VapC from Actinomycetes is a ribonuclease, and the chain used here may represent a single domain of it. The site addressed was a largely helical surface of aliphatic side chains interspersed with polar and charged groups. Against it lay two helices of a 64-residue minibinder.

Target sequence: MIYLDTSVALLSLLGQSGADEAARLILDARATEGLVSSCLLQVEMARAAHRDHFDVRAVDEFIAGVELIEIGPDVIERASVLTGEFNSLGAIHLATATLLDDPRHPVTVLTHDARLADAARSRGVGVIDPLGS

Starting binder: MSIKIKKALAEIVWEIIQELFKKFEEIKNSDDDEELDKITDLIEMFLEIYVELVKEAKKEKEKN

Predicted structure:
């Protein structure tokens, strides 16, 4: 199962360096293991579309291919112990990913955010960064 | 601030977040870019507040 954060979602849509690799990883994940994220992803992408002036319909089409997990009390409780020097919104993404992670169906976090990547790795969660080797 | 008051505040903030998500669903496909930006900013802000309230409430519970 691939957990997608906002950094890679936006990378795939903005046409910048690494957009093609991000898009390829997203398509592969959707076709194979499944692509999941938090409901927070939709909020963050909608805000980014407004800020960066790209089409909200591109956001809707993108989100249709992602399973969105609601931000429930269990997610918030886990996020509350993850926040240390890590921001609360990133903690929500990591908390959601760790609640889904399980030995039979491991989660790999697809992110270009170094703080999220480091936090996931430190907890034994797999990480893929489209621009990292 | 007592743990009882922190829990009551957290419940209120959570209710605000739920209403903000309902509003987001109503307007997410609208042409009102300013309202969309405001609602998404508030969702992010209140989520940050809620996480901190839960964190602080757990610290006070553990002291007792």
């Amino acid at each position: 199962m691939i957990y997608l954060d906002t950094s890679v979602a936006l990378l795939s849509l903005l046409g910048q360096s690494g957009a093609d690799e991000a898009a390829r990883l997203i398509l592969d994940a959707r076709a194979t293991e499944g692509l999941v994220s938090s409901c927070l992803l939709q909020v963050e992408m909608a805000r980014a579309a407004h800020r960066d002036h790209f089409d909200v319909r591109a956001v809707d089409e993108f989100i249709a291919g992602v399973e969105l997990i609601e931000i429930g009390p269990d997610v918030i409780e886990r996020a509350s112990v993850l926040t240390g020097e890590f921001n609360s919104l990133g903690a929500i993404h990591l908390a959601t990913a760790t609640l889904l992670d399980d030995p039979r169906h491991p989660v790999t976090v697809l992110t270009h955010d170094a703080r999220l990547a480091d936090a996931a790795r430190s907890r034994g969660v797999g990480v893929i960064d489209p621009l990292g080797s | 601030m007592s743990i009882k008051i922190k829990k009551a505040l957290a419940e209120i903030v959570w209710e605000i977040i739920q209403e903000l998500f309902k509003k987001f669903e109503e307007i997410k496909n609208s042409d009102d870019d300013e309202e969309l930006d405001k609602i998404t900013d508030l969702i992010e802000m209140f989520l940050e507040i809620y996480v901190e309230l839960v964190k602080e409430a757990k610290k006070e519970k553990e002291k007792n």

All structures and effects on binding were computational predictions, and none was measured. Each candidate was made from the working design, the best so far, and compared with it.

## Candidate 1: K55H/K58N

Binder Lys55 hydrogen-bonded to target Thr83, while Lys58 formed a salt bridge with target Glu77, hydrogen-bonded to Ser80 and touched Val81. With K55H/K58N, the binder was predicted to hold the target much as before, and the starting design was kept. His55 met target Ser80 and Thr83, and Asn58 hydrogen-bonded to Glu77 and Ser80. The new polar contacts may have offset the lost salt bridge.

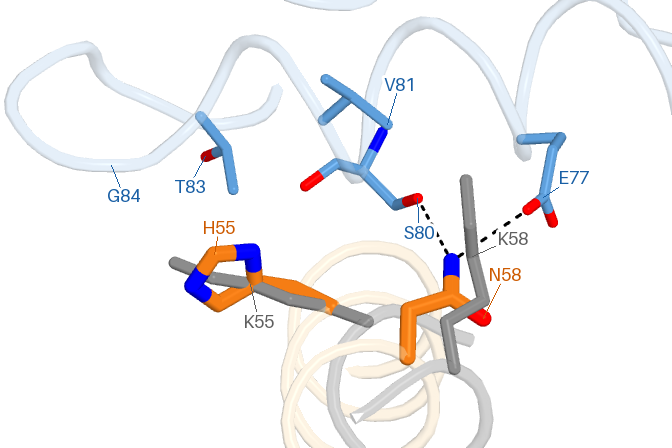
K55H/K58N beside target Glu77, Ser80, Val81 and Thr83, with old side chains gray, new ones orange and target residues blue. These views use one predicted model apiece and draw its polar contacts as dashes; the text counts only contacts that most of the models share.

## Candidate 2: F24W/D37E

Binder Phe24 rested on target Gln42, Val43 and Ala46, and Asp37 on target His50. With F24W/D37E, binding was expected to be poorer. Trp24 kept the same partners, but Glu37 found no stable contact and binder Asp41 no longer lay against target Arg47. The longer acid may have fitted badly, although the larger ring could also have contributed.

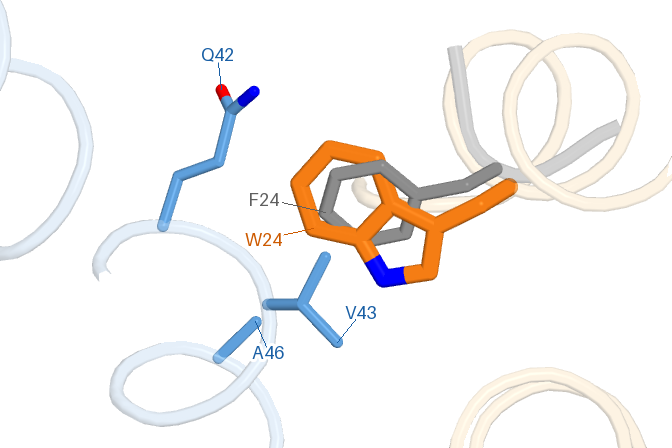
F24W with target Gln42, Val43 and Ala46.

## Candidate 3: E44D/E48Y

Binder Glu44 paired with target Arg47 and touched Leu89, close to the target's own Glu44. Binder Glu48 lay against target Ser88 and Leu89. The predicted consequence of E44D/E48Y for complex formation was a loss. Asp44 retained the salt bridge and the leucine contact, whereas Tyr48 reached only Ser88. Poorer coverage of target Leu89 was one possible cause.

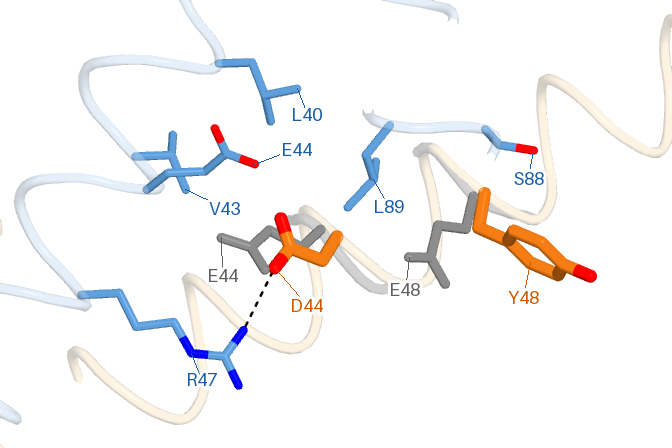
E44D/E48Y near target Glu44, Arg47, Ser88 and Leu89.

## Candidate 4: W14F/E44R

Binder Trp14 only grazed target Ile71 and Ile76, while binder Glu44 bridged to target Arg47. In the calculations, W14F/E44R appeared to boost binding, and it became the working design. Phe14 settled on target Gly72 and Pro73, and binder Phe21 gained target Cys39. Arg44 lay along target Leu89 and Arg47 despite the latter's like charge. Either a better-seated ring or relief from the target's nearby acid could have accounted for the gain.

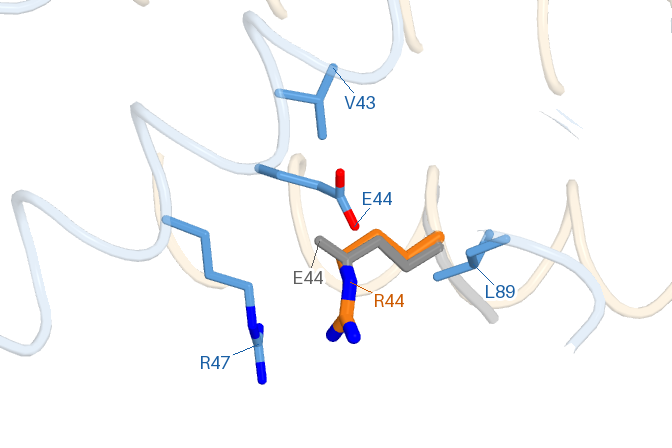
E44R among target Val43, Glu44, Arg47 and Leu89.

## Candidate 5: R44K/V54K

Binder Arg44 contacted target Arg47 and Leu89, and Val54 covered target Ile76, Glu77 and Ser80. R44K/V54K was modelled as probably looser than the working design. Lys44 packed only against Leu89 and Lys54 only against Ile76, and binder Lys55 lost its hydrogen bond to target Thr83. The flexible lysines presumably fitted these surfaces less closely.

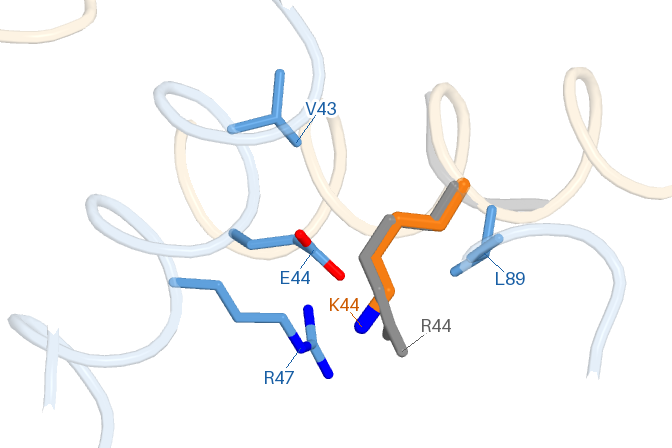
R44K among target Val43, Glu44, Arg47 and Leu89.

## Candidate 6: D37Q/V51T

Binder Asp37 touched target His50, and Val51 nestled among target Ile76, Ala79, Ser80, Ser88 and Ile92. With D37Q/V51T, the binder was predicted to bind less avidly. Gln37 had no lasting partner, and Thr51 kept only Ala79 and Ser80. Threonine resembles valine in shape, but its hydroxyl probably suited the isoleucines poorly. Either mutation could have caused the loss.

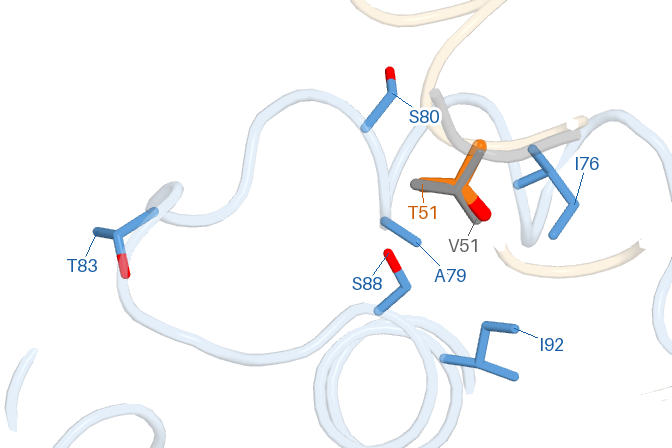
V51T with target Ile76, Ala79, Ser80, Ser88 and Ile92.

## Candidate 7: F14L/F21E/L47P

Binder Phe14 lay on target Gly72 and Pro73, Phe21 on target Cys39, Val43 and Ile71, and Leu47 on target Ile71 and Ile92. With F14L/F21E/L47P, binding was expected to be far poorer. The binder could not be placed reliably, so no new contacts could be assigned. A charge in a nonpolar patch and a proline within a helix were both plausible causes.

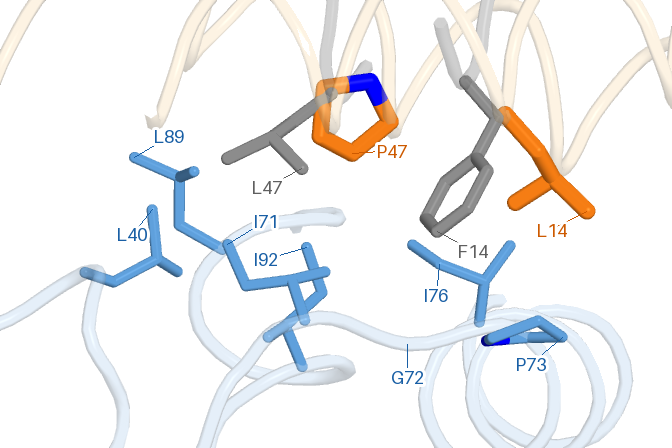
F14L and L47P with target Ile71, Gly72, Pro73 and Ile92.

## Candidate 8: E48I/K58R

Binder Glu48 rested on target Ser88 and Leu89, while Lys58 paired with target Glu77 and touched Val81. The computed effect of E48I/K58R on complex formation was a gain, and both mutations were carried forward. Ile48 offered the same partners a nonpolar surface, probably a better match for leucine. Arg58 kept Val81 and traded the salt bridge for hydrogen bonding to target Ser80, including its backbone. Their contributions were not separated.

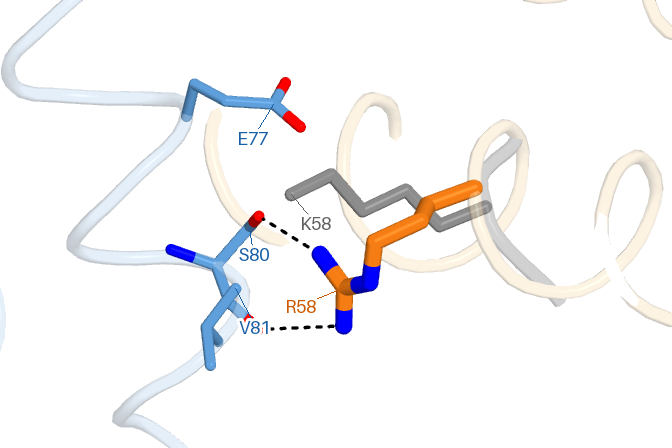
K58R beside target Glu77, Ser80 and Val81.

## Candidate 9: K28M/T40A/R44E

Binder Lys28 scarcely reached target Gln42, Thr40 touched target Val43 and Arg47, and Arg44 lay on target Arg47 and Leu89. K28M/T40A/R44E appeared to strengthen predicted binding and became the working design.

Met28 reached a new patch formed by target Val56, Val59 and Asp60. Ala40 stayed against target Arg47, which now formed salt bridges with binder Asp37 and the restored Glu44 as well as Asp41. Binder Leu36 also gained target Ala46. Added nonpolar contact and a closer fit around the arginine may have acted together.

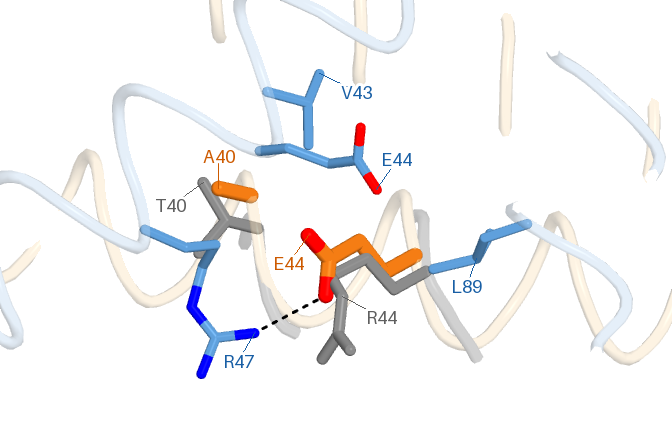
T40A and R44E with target Val43, Glu44, Arg47 and Leu89.

## Candidate 10: E25H/I27A

Binder Glu25 brushed target Gln42, and Ile27 had no persistent target contact. In predicted binding, E25H/I27A was probably indistinguishable from the working design, which was retained. Both new residues remained peripheral, which likely explained the tolerance, although binder Met28 lost target Val59.

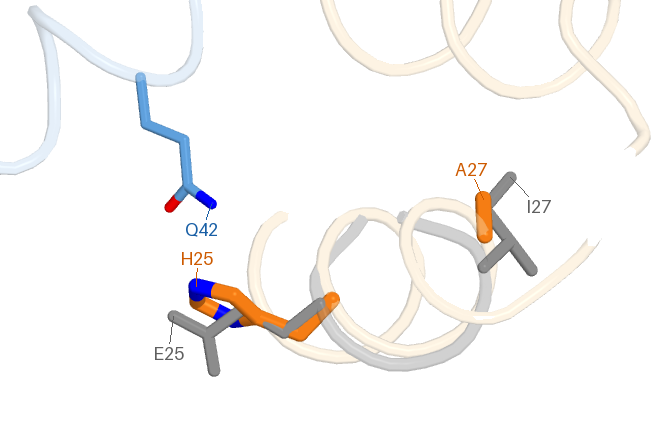
E25H/I27A with target Gln42.

## Candidate 11: A40E/D41Y

Binder Ala40 and Asp41 both touched target Arg47, the aspartate forming a salt bridge. With A40E/D41Y, the binder was predicted to bind far less avidly. Glu40 contacted target Val43, Ala46 and Arg47 and hydrogen-bonded to His50, but Tyr41 could not supply the salt bridge, and binder Met28 lost target Val56 and Val59. Bulk at position 40 may have bought local contacts at the expense of the wider fit.

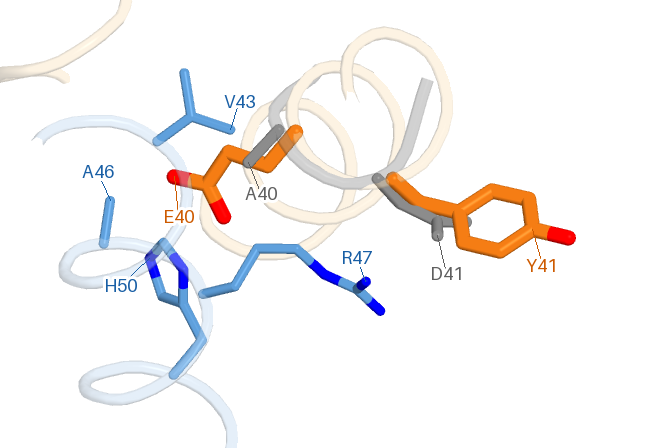
A40E/D41Y beside target Val43, Ala46, Arg47 and His50.

## Candidate 12: D31G/D37N

Binder Asp31, in the loop, had no regular target partner, while Asp37 bridged to target Arg47 and touched His50. With D31G/D37N, binding was expected to be comparable, and the working design stood. Gly31 skimmed target Val56 and Arg57. Asn37 kept His50 and hydrogen-bonded to Arg47, suggesting that the charge here was dispensable.

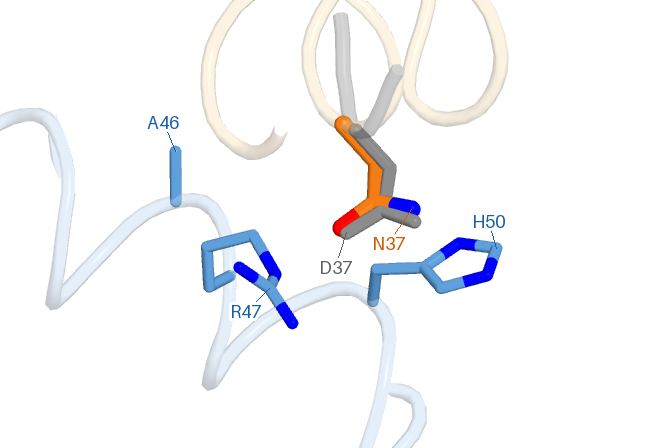
D37N near target Ala46, Arg47 and His50.

## Candidate 13: K6Y/D37N

Binder Lys6 lay outside the interface, and Asp37 met target Arg47 and His50. K6Y/D37N made no appreciable difference to predicted complex formation and was not adopted. Tyr6 stayed unengaged, and Asn37 kept only His50. Binder Glu44 now lay against target Arg47, perhaps compensating.

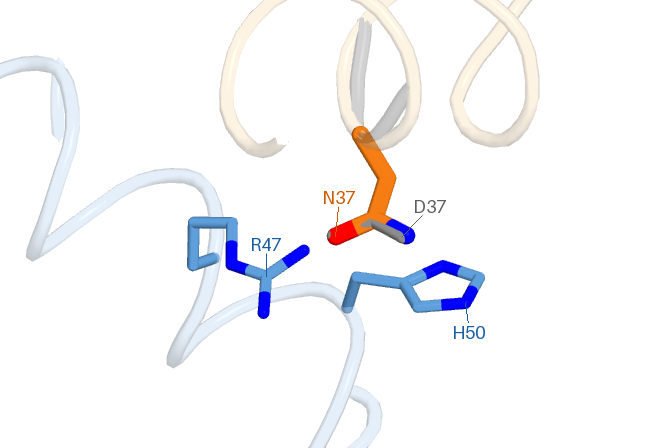
D37N with target Arg47 and His50.

## Candidate 14: A40Y/E44D

Binder Ala40 touched target Arg47, while binder Glu44 paired with that arginine and contacted target Val43 and Leu89. In the calculations, A40Y/E44D appeared to compromise binding severely. Tyr40 spread over target Val43, Glu44 and Arg47, Asp44 made no salt bridge, and binder Met28 shifted from target Val56 and Val59 toward Gln42, Ala46 and His50. Since Asp44 had kept the bridge in candidate 3, displacement by the tyrosine seemed the likelier cause.

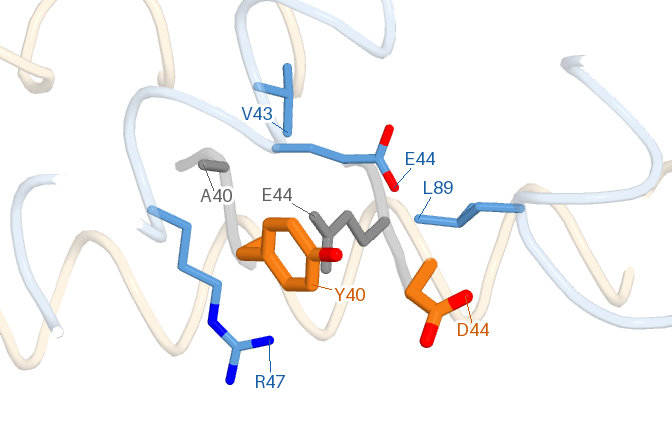
A40Y/E44D among target Val43, Glu44, Arg47 and Leu89.

## Candidate 15: D33G/D37N

Binder Asp33 made only glancing contact with target His50, while Asp37 engaged both that histidine and Arg47. D33G/D37N was modelled as probably no tighter or looser than the working design, which remained in place. Gly33 was equally marginal, and Asn37 retained His50. The binder's other acids presumably sufficed for target Arg47.

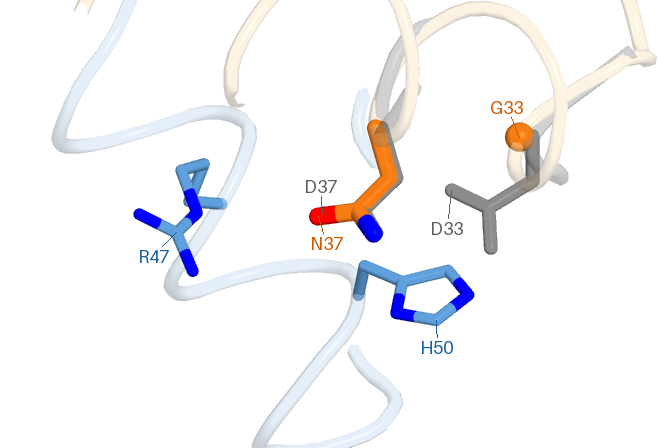
D33G/D37N near target Arg47 and His50.

## Candidate 16: S30A/D37N

Binder Ser30, in the loop, made no sustained target contact, and Asp37 lay against target Arg47 and His50. With S30A/D37N, the binder was predicted to bind much as before, and neither mutation was kept. Ala30 remained free of the target, while Asn37 held His50, apparently enough at this position.

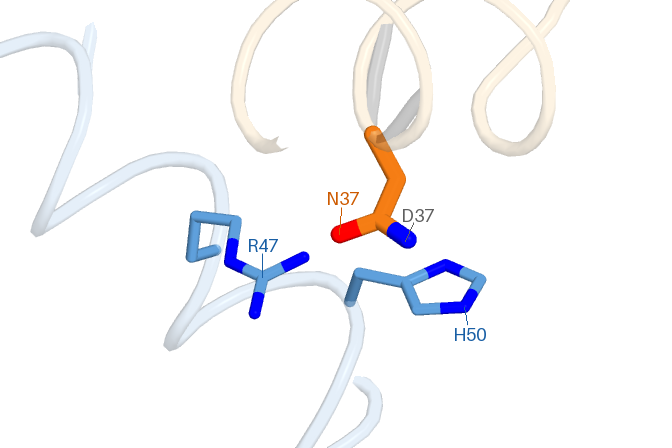
D37N beside target Arg47 and His50.

## Candidate 17: L36N/E44A

Binder Leu36 rested on target Ala46 and Val56, and binder Glu44 engaged target Val43, Arg47 and Leu89. With L36N/E44A, binding was expected to be poorer. Asn36 disengaged, Ala44 touched Arg47 without a salt bridge, and binder Met28 lost target Val56, Val59 and Asp60. The leucine may have supported that patch, though the missing acid could also have mattered.

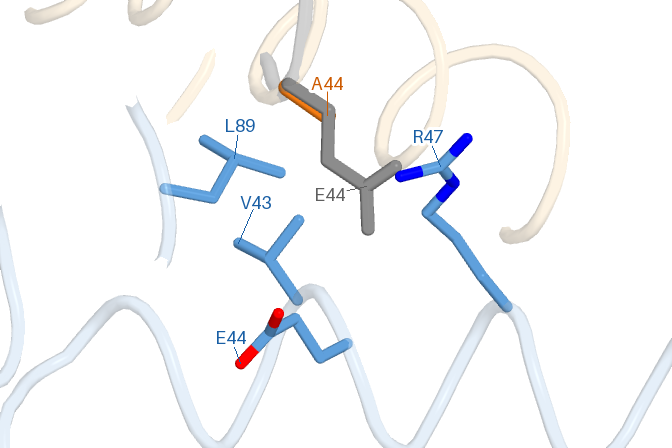
E44A with target Val43, Glu44, Arg47 and Leu89.

## Candidate 18: F14N/A40G

Binder Phe14 lay on target Pro73, and Ala40 on target Arg47. The computed effect of F14N/A40G on complex formation was negligible, leaving the working design unchanged. Asn14 only grazed target Ile71, and Gly40 target Val43 and Arg47, while binder Glu25 gained a hydrogen bond to target Gln42. Either the lost contacts contributed little or the new bond offset them.

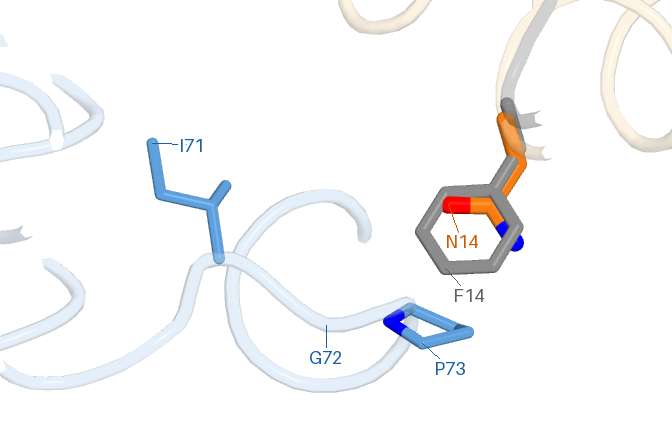
F14N near target Ile71, Gly72 and Pro73.

## Candidate 19: E34V/Y50N

Binder Glu34 hardly reached target His50, and Tyr50 leaned on target Ile76. E34V/Y50N appeared neutral for predicted binding and was not adopted. Val34 stayed marginal and Asn50 still met Ile76, although binder Met28 lost target Val56. The aromatic ring seemed unnecessary at position 50.

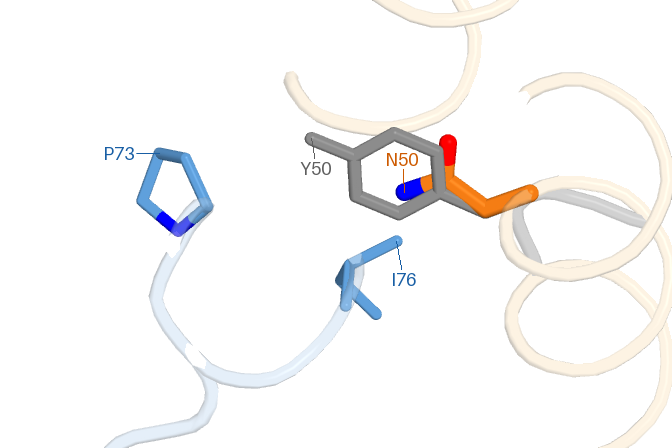
Y50N with target Pro73 and Ile76.

## The resulting interface

Candidate 9 was the best design overall, with far better predicted binding than the start and a confidently modelled interface. It carried W14F/K28M/T40A/E48I/K58R, position 44 having returned to glutamate.

Final binder: MSIKIKKALAEIVFEIIQELFKKFEEIMNSDDDEELDKIADLIEMFLIIYVELVKEARKEKEKN

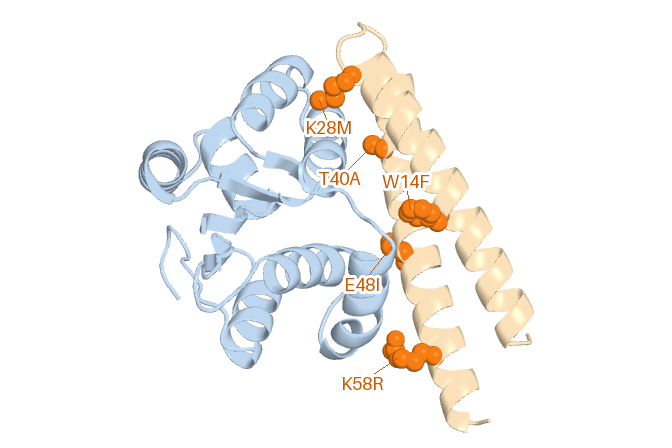
The whole final complex, with the target pale blue, the binder pale orange and side chains that differ from the start as orange spheres.

The predictions favored an extended nonpolar face, although mutations always came in groups and individual roles remained inferences. Binder Phe21, Phe24 and Ile43 surrounded target Val43, while binder Leu47, Ile48, Val51 and Val54 covered the surface around target Ile71, Ile76, Leu89 and Ile92. Aliphatic side chains at binder positions 28 and 36 extended this face to target Val56. At the other end, binder Lys55 and Arg58 hydrogen-bonded to target Thr83 and Ser80, where other polar residues had also served.

Around target Arg47, the favored arrangement was a small residue at binder position 40, aspartate at 41 and a long side chain at 44, best represented by glutamate, though arginine had also been accommodated. Aspartate or asparagine at binder position 37 preserved contact with target His50, whereas their longer counterparts did not. Binder positions 14 and 50, and those around the loop, tolerated the changes tried in otherwise mild combinations. The predictions disfavored candidates that put bulk at position 40, introduced polar or charged groups at 21, 36, 51 or 54, or placed proline in the second helix.